Researcher: The binder covers two helical stretches and a neighbouring strand and loops on HPr, a phosphocarrier protein from Mycoplasmatota.

The target sequence is: MKQHRFVISSKEGLHARPAAKLSQLASTYQDRIDIIYEDCQMTLKSIIGVMSLGIPEGAEFYIQVEGRNEDEMISRVQNLLLEEGLIE

The starting antibody Fv is: VH: QVQLQQSGPGLVKPSQTLSLTCGISGDSIDTEGRLWNWLRQSPSRGLEWLGRTYYVDKWINDYAVSMKSRITINPDTSRNQFSLQLNSVTPEDTAVYYCAREIFITGGGGARLFDVWGRGTLVTVSS VL: QSVLTQPPSASGTPGQRVTISCSGSSSNIGNFGVNWYQQVPGKPPKLLIYYNSKRPSGVSDRFSGSKSGTSASLAISGLQSEDEADYYCEALESNDDATVFGGGTKLTVL

Modelled complex:
């Protein structure tokens, strides 16, 4: 199991479009991948669930991966977040 | 204020297609963070979610597993409405059909809810 | 059988406190907030409680909600005759982004 912390730097936060892209990436992973924000922990594979979080600018969240190729999956998540301008 | 206006026939013959339309006033169907749903209610099954459509760079549909082979929900941005088509109906599809808006209330914690409902349309499937 | 489990009926007398339970699983209530809807006969459902315990504007503070683990509860204090209605719990299902409802509870005010 690996857990990685991220902090949103974009003014729009983790809004619907990037949330959907993140969940789509997560759906390619065969094993468990979760997003953790405040008291909520849910599968990253749920587009509606991730959209519902509404993570704002400056807020922290965690991605938790439990399965095969954990480090690779965290790197893919980080790269997506960078490409979408959500983190620095 | 947002309102949903349902229309469509109340009687459908078995094996035919059930078609309903939900018009939207006070909101735009392609607004980010707005999700547009069809549900139904019958005495035997209670309140049952059928599916949704929503726009994030493209239109996305989610359908209940039990309905996937027969259901289509189509947005129409030019008319600001969305439709339900349910193919190959049987008398077990007799129900009151609802459209509803699903929204997010942000500020930590993932609040998601149906805040606006159409008035409902009774559809009877009978010979 | 509904994905979320509610008692099919509940009853009370005016002024009493009544609770309605809703039982789910880790993939729905365990992951997501629970909503409650009130339905008066002949009308569409109306949002009563959202995100476990929050009340929309215009809903009496006689209604309260809570969640513990994979279960949720709606409480109605100071029961009144107009509270006679059907009550449904609802949550998102993480496995397929479906929305799942309880079977509904018919509340009778005696």
């Amino acid at each position: 199991m690996k857990q990685h912390r991220f902090v949103i730097s974009s003014k729009e936060g983790l809004h619907a479009r990037p949330a959907a892209k993140l969940s789509q990436l997560a759906s390619t992973y065969q094993d468990r991948i979760d997003i953790i924000y405040e008291d909520c922990q849910m599968t990253l594979k749920s587009i509606i669930g991730v959209m519902s979080l509404g993570i704002p600018e400056g807020a922290e969240f965690y991605i938790q991966v439990e399965g095969r190729n954990e480090d690779e999956m965290i790197s893919r998540v980080q790269n997506l977040l960078l490409e979408e301008g959500l983190i620095e | 204020q947002v309102q949903l206006q349902q229309s469509g026939p109340g009687l459908v013959k078995p094996s035919q297609t059930l078609s309903l339309t939900c018009g939207i006033s006070g909101d735009s169907i392609d607004t980010e963070g707005r999700l547009w749903n069809w549900l139904r209610q019958s005495p035997s099954r209670g309140l049952e979610w059928l599916g949704r459509t929503y726009y994030v760079d493209k239109w996305i549909n989610d359908y209940a597993v039990s309905m996937k082979s027969r259901i289509t929900i189509n947005p129409d941005t030019s008319r600001n409405q969305f439709s339900l088509q349910l193919n190959s109906v049987t008398p077990e599809d007799t129900a009151v059909y609802y459209c509803a808006r699903e929204i997010f209330i942000t500020g930590g914690g993932g609040a998601r809810l149906f805040d606006v409902w159409g008035r409902g349309t009774l559809v009877t499937v009978s010979s | 059988q509904s994905v979320l489990t509610q008692p099919p009926s509940a009853s009370g007398t005016p002024g009493q406190r009544v609770t309605i339970s809703c039982s789910g699983s880790s993939s729905n209530i365990g992951n997501f907030g629970v909503n409650w809807y009130q339905q008066v006969p002949g009308k569409p459902p109306k949002l009563l409680i959202y995100y476990n315990s929050k009340r929309p504007s215009g809903v009496s503070d006689r209604f309260s909600g809570s969640k513990s683990g994979t279960s949720a509860s709606l409480a109605i204090s100071g029961l009144q005759s107009e509270d006679e209605a059907d009550y449904y719990c609802e949550a998102l299902e993480s496995n397929d982004d479906a929305t799942v409802f309880g079977g509904g509870t018919k509340l009778t005010v005696l």

What does that surface offer?

Modeller: One helix presents A16 and positively charged R17, beside loop residue H15. The other presents hydrophobic I47, I48 and M51, just after S46, with M42 on the strand nearby. Numbering is sequential along each chain, and antibody residues are marked heavy or light. All structures and binding effects here come from computation rather than measurement.

Researcher: What does light D97I do in CDR-L3?

Modeller: Predicted binding is weaker. The aspartate hydrogen-bonds to target S46 and the backbone of I47 and I48. Isoleucine still rests against S46 and I48 but cannot make those bonds, which probably explains the decline. Heavy E32 also loses its bonds to H15 and A16.

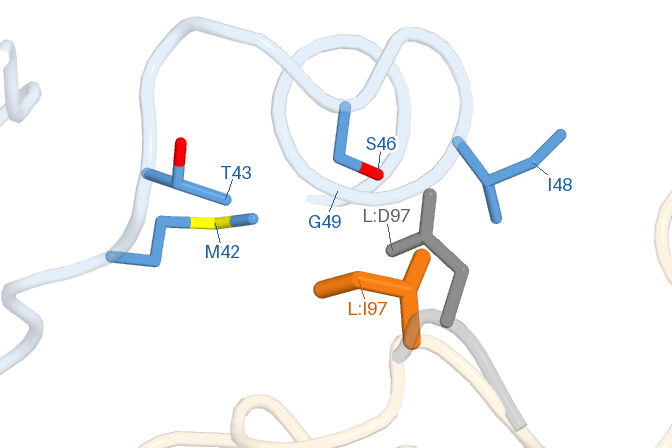
Light D97I near S46 and I48, with the old binder laid onto the new pose, the old side chain gray, the new one orange and target residues blue. Only one of the repeated predictions is pictured each time, with dashes for its possible hydrogen bonds; only those that persist from model to model count as bonds in the text.

Researcher: And heavy F104G, in CDR-H3?

Modeller: The modelled interface deteriorates. The ring lies against target I48, M51 and S52, whereas glycine makes no lasting contact. A new backbone bond from heavy G110 to S52 apparently cannot replace that hydrophobic cover.

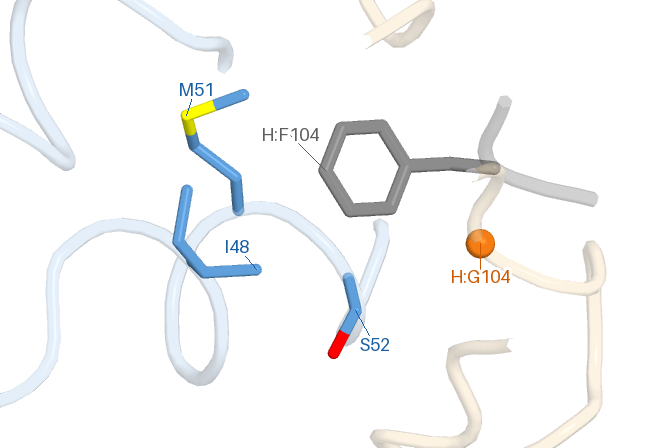
Heavy F104G with target I48, M51 and S52.

Researcher: How does light D97L compare with the starting design?

Modeller: Predicted affinity is lower. Leucine touches only S46 and forms none of the aspartate's hydrogen bonds. Contacts shift elsewhere too, with heavy E32 leaving H15 and A16 for a salt bridge to R17. Both hydrophobic replacements suggest that this position needs a hydrogen-bond acceptor for the exposed backbone at the helix's start.

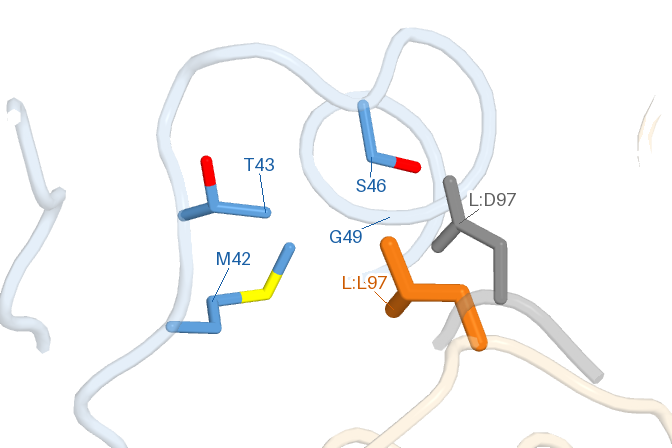
Light D97L near target T43 and S46, with the old binder laid onto the new pose.

Researcher: What about light S94D, also in CDR-L3?

Modeller: Predicted binding is about the same, so the starting design stays. Serine grazes target T43 and S46, and aspartate only grazes S46. The added charge finds no evident partner.

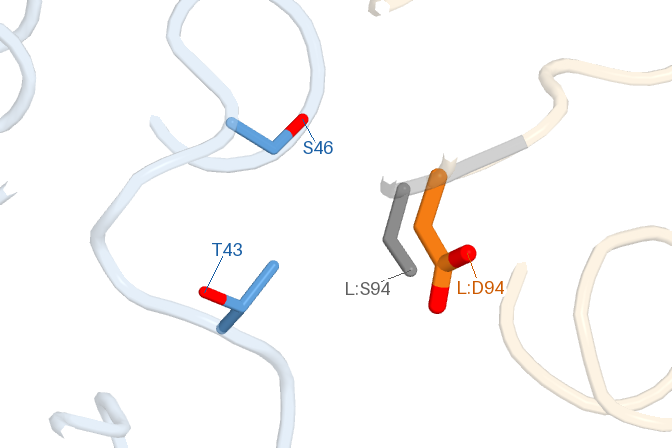
Light S94D with target T43 and S46.

Researcher: And light S94T?

Modeller: The modelled interface improves, making this variant the best design so far. Threonine settles against target S46, which serine only brushes. It keeps a hydroxyl and adds a methyl group on a short branch, which plausibly fills space that neither serine nor aspartate occupies well.

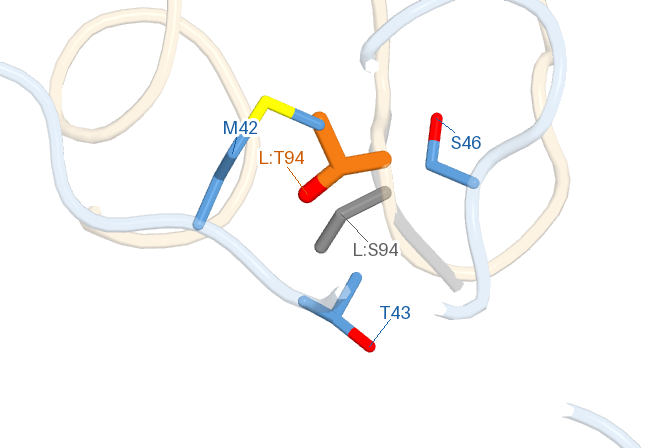
Light S94T with target M42, T43 and S46.

Researcher: With light S94T carried forward, what does heavy Y54R do in CDR-H2?

Modeller: It makes predicted binding weaker. Tyrosine covers both target I47 and I48, while arginine holds only I48. A flexible, charged side chain seems a poorer match for two isoleucines than a broad ring. Heavy E32 and heavy D57 also lose contacts with R17, although heavy A111 gains a backbone bond to S52.

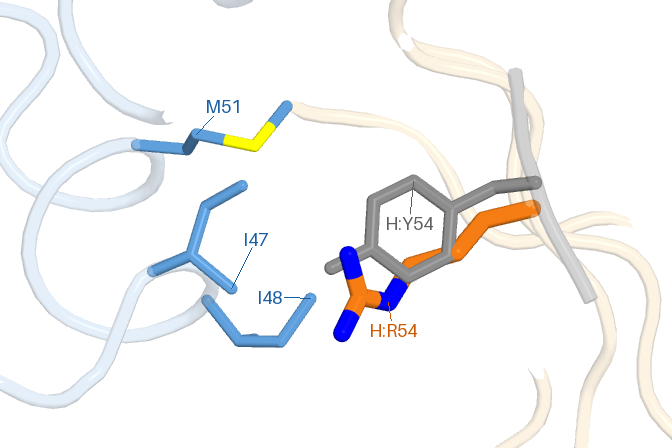
Heavy Y54R with target I47, I48 and M51.

Researcher: What happens with heavy V56I in the same loop?

Modeller: Predicted affinity is essentially unchanged, and valine stays. It contacts target A16, R17 and A20, and the longer isoleucine adds M51. Heavy E32 meanwhile loses its bond to the R17 backbone, so the two effects may cancel.

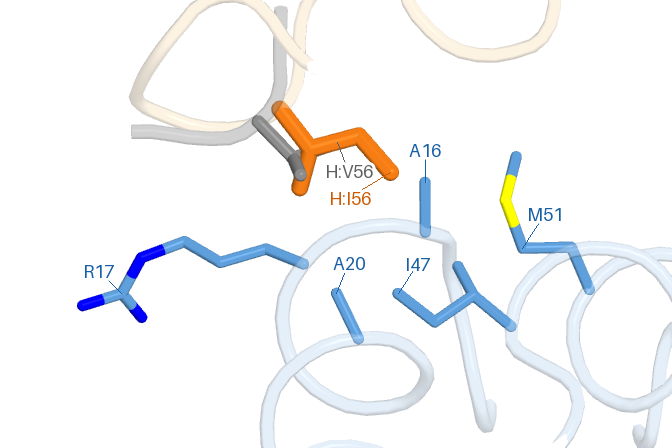
Heavy V56I with target A16, R17, A20 and M51.

Researcher: How does light F32M fare in CDR-L1?

Modeller: Predicted affinity is higher, and the change joins light S94T in the best design so far. In the design it replaces, phenylalanine leans on target S52, whereas methionine lies against M42 and G49. A flexible hydrophobic chain may fit there more easily than a rigid ring. Phenylalanine reaches those same two residues in the starting design, though, so contacts alone do not settle the reason.

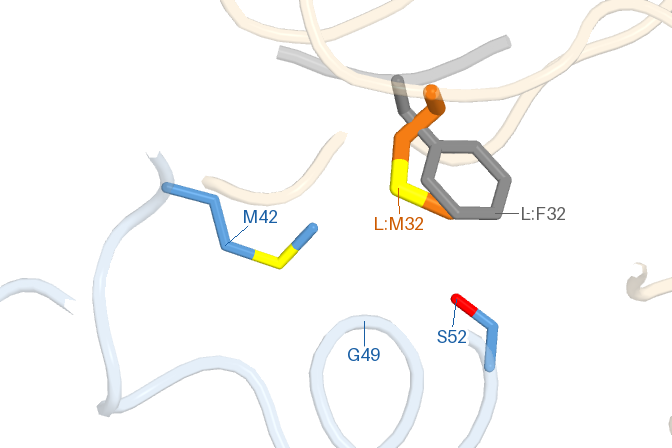
Light F32M with target M42, G49 and S52.

Researcher: On that background, what about heavy K58E in CDR-H2?

Modeller: The modelled interface is neither better nor worse, so lysine remains. It only skims target Q24, while glutamate forms a hydrogen bond to it. Such a bond may gain little if it merely replaces bonds to water.

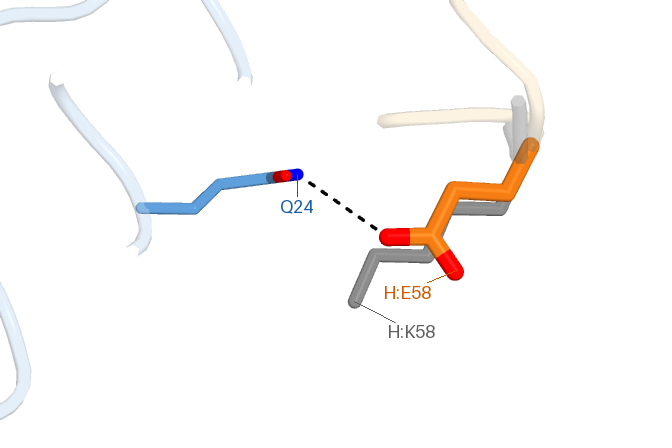
Heavy K58E with target Q24.

Researcher: And heavy L35F, in CDR-H1?

Modeller: Predicted binding is weaker with this change. Leucine sits against target I48, and phenylalanine reaches both I48 and M51, while heavy V56 gains contact with A16. Those additions do not explain the result. Possibly the ring is too bulky among the side chains already surrounding I48.

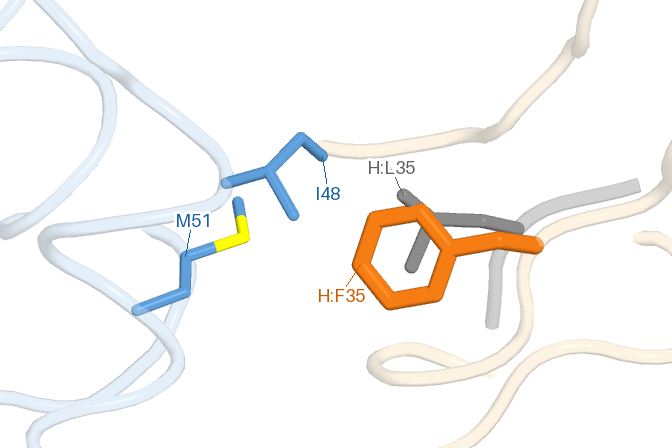
Heavy L35F with target I48 and M51.

Researcher: What does heavy I103V do in CDR-H3?

Modeller: Predicted affinity holds level, and the change is not kept. Neither side chain makes sustained contact with the target, so trimming one carbon probably alters little that the target encounters.

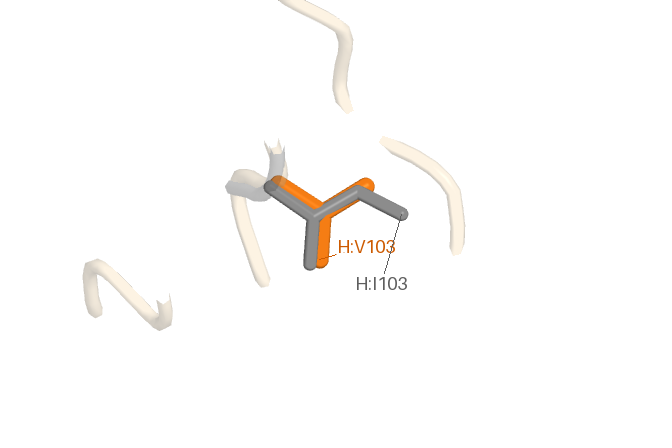
Heavy I103V, with no target residue close enough to be drawn.

Researcher: Further along that loop, how does heavy R112F fare?

Modeller: Here the modelled interface deteriorates. Arginine contacts target I48, and phenylalanine extends that to M51 and S52. However, heavy E32 loses its contact with A16 and its hydrogen bonds to the A16 and R17 backbone. The ring may gain ground on one helix by disturbing the fit against the other.

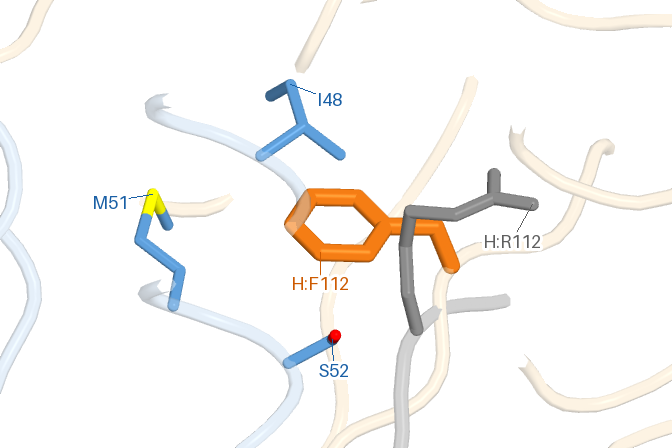
Heavy R112F with target I48, M51 and S52.

Researcher: What does heavy V56I do now that light F32M is present?

Modeller: Again, predicted binding is about the same, and valine is retained. Here valine contacts only target A20, and isoleucine adds R17 and M51. Heavy E32 loses its bond to the A16 backbone, so in both backgrounds the extra reach comes with a lost hydrogen bond.

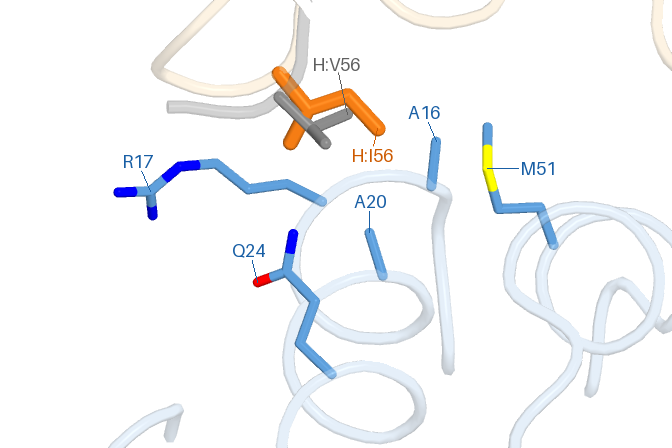
Heavy V56I with target A16, R17, A20 and M51.

Researcher: And heavy I60L, in CDR-H2?

Modeller: There is no appreciable change in predicted affinity, so isoleucine stays. Both isomers just brush target Q24 and I47, probably too lightly for their different branching to matter.

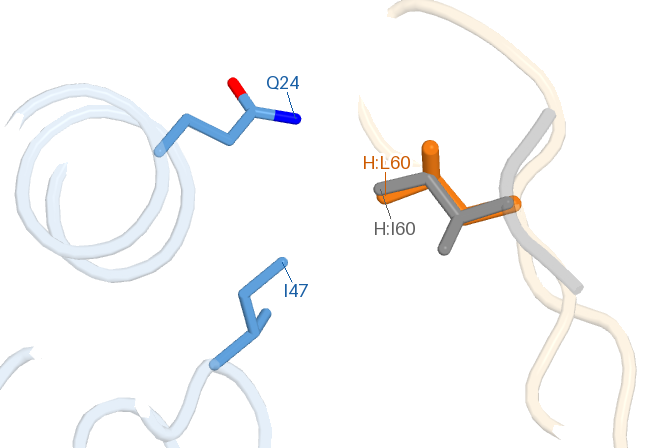
Heavy I60L with target Q24 and I47.

Researcher: What about heavy G109D in CDR-H3?

Modeller: The modelled interface is comparable, and glycine remains. It grazes target S52 and L53, while aspartate has no persistent contact. The charge may simply face the solvent.

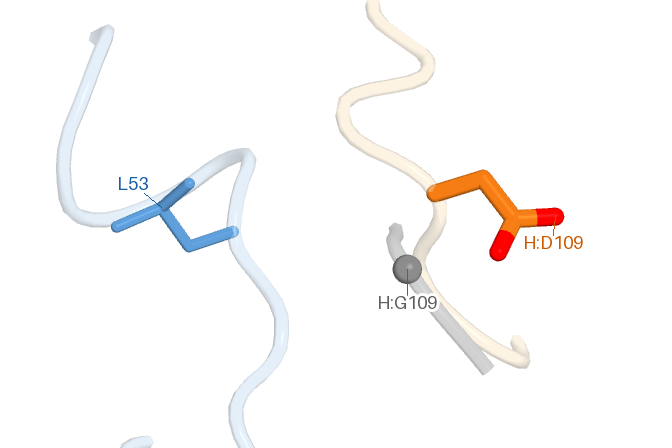
Heavy G109D with target L53.

Researcher: And heavy G110L, next door?

Modeller: Predicted binding stays much as it is, so this change is not adopted. Glycine lightly touches target S52 and L53, whereas leucine nestles against C40 and L53. Heavy V56 gains contact with A16, but heavy E32 loses its bond to the R17 backbone, which may offset the added hydrophobic contact.

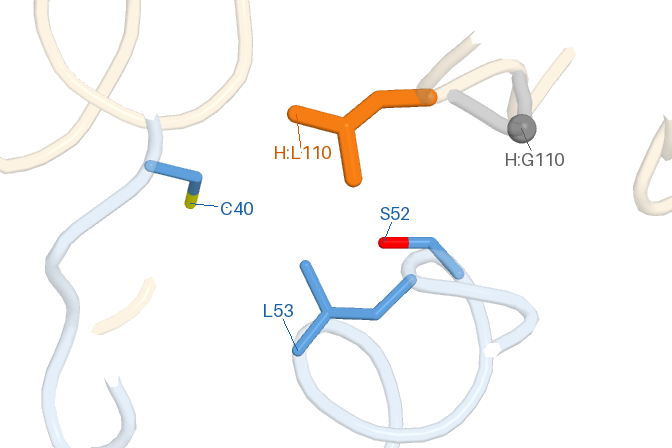
Heavy G110L with target C40, S52 and L53, with the old binder laid onto the new pose.

Researcher: Which design comes out best overall?

Modeller: The one with light F32M/S94T and the original heavy chain. Its predicted binding is stronger than the starting design's, and its interface is modelled with confidence.

Its sequence is: VH: QVQLQQSGPGLVKPSQTLSLTCGISGDSIDTEGRLWNWLRQSPSRGLEWLGRTYYVDKWINDYAVSMKSRITINPDTSRNQFSLQLNSVTPEDTAVYYCAREIFITGGGGARLFDVWGRGTLVTVSS VL: QSVLTQPPSASGTPGQRVTISCSGSSSNIGNMGVNWYQQVPGKPPKLLIYYNSKRPSGVSDRFSGSKSGTSASLAISGLQSEDEADYYCEALETNDDATVFGGGTKLTVL

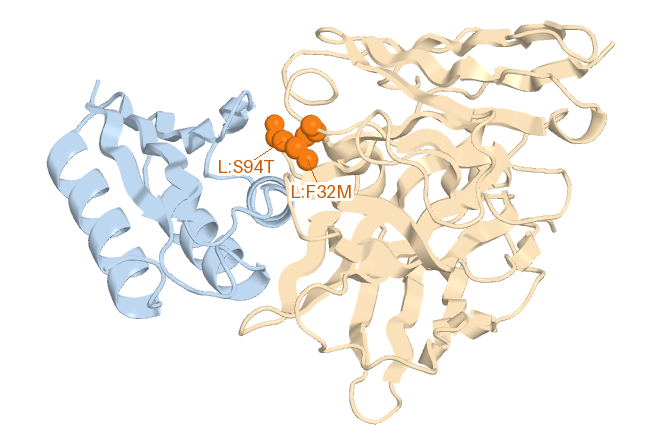
The whole final complex, with the target pale blue, the binder pale orange and the side chains that differ from the start as orange spheres.

Researcher: What does this target want from a binder?

Modeller: The predictions favor a close-fitting shell around target I48, formed by heavy L35, R52, Y54, F104 and R112 and light L92. Within it, they favor rings at heavy 54 and 104, which also cover I47 and M51 respectively. Light D97 supplies the polar anchor to S46 and the backbone of I47 and I48. Beside it, compact threonine at light 94 and flexible methionine at light 32 are preferred, both reaching M42.

On the other helix, acidic side chains carry the polar contacts. Heavy E32 bonds to the A16 and R17 backbone, and heavy D57 forms salt bridges with R17 and K21, although neither is varied directly.

The predictions argue against hydrophobic replacements for light D97, glycine at heavy 104, arginine at heavy 54 and phenylalanine at heavy 35 or 112. Changes at the fringe make little difference, and added contact does not by itself raise predicted affinity, especially when existing hydrogen bonds are lost.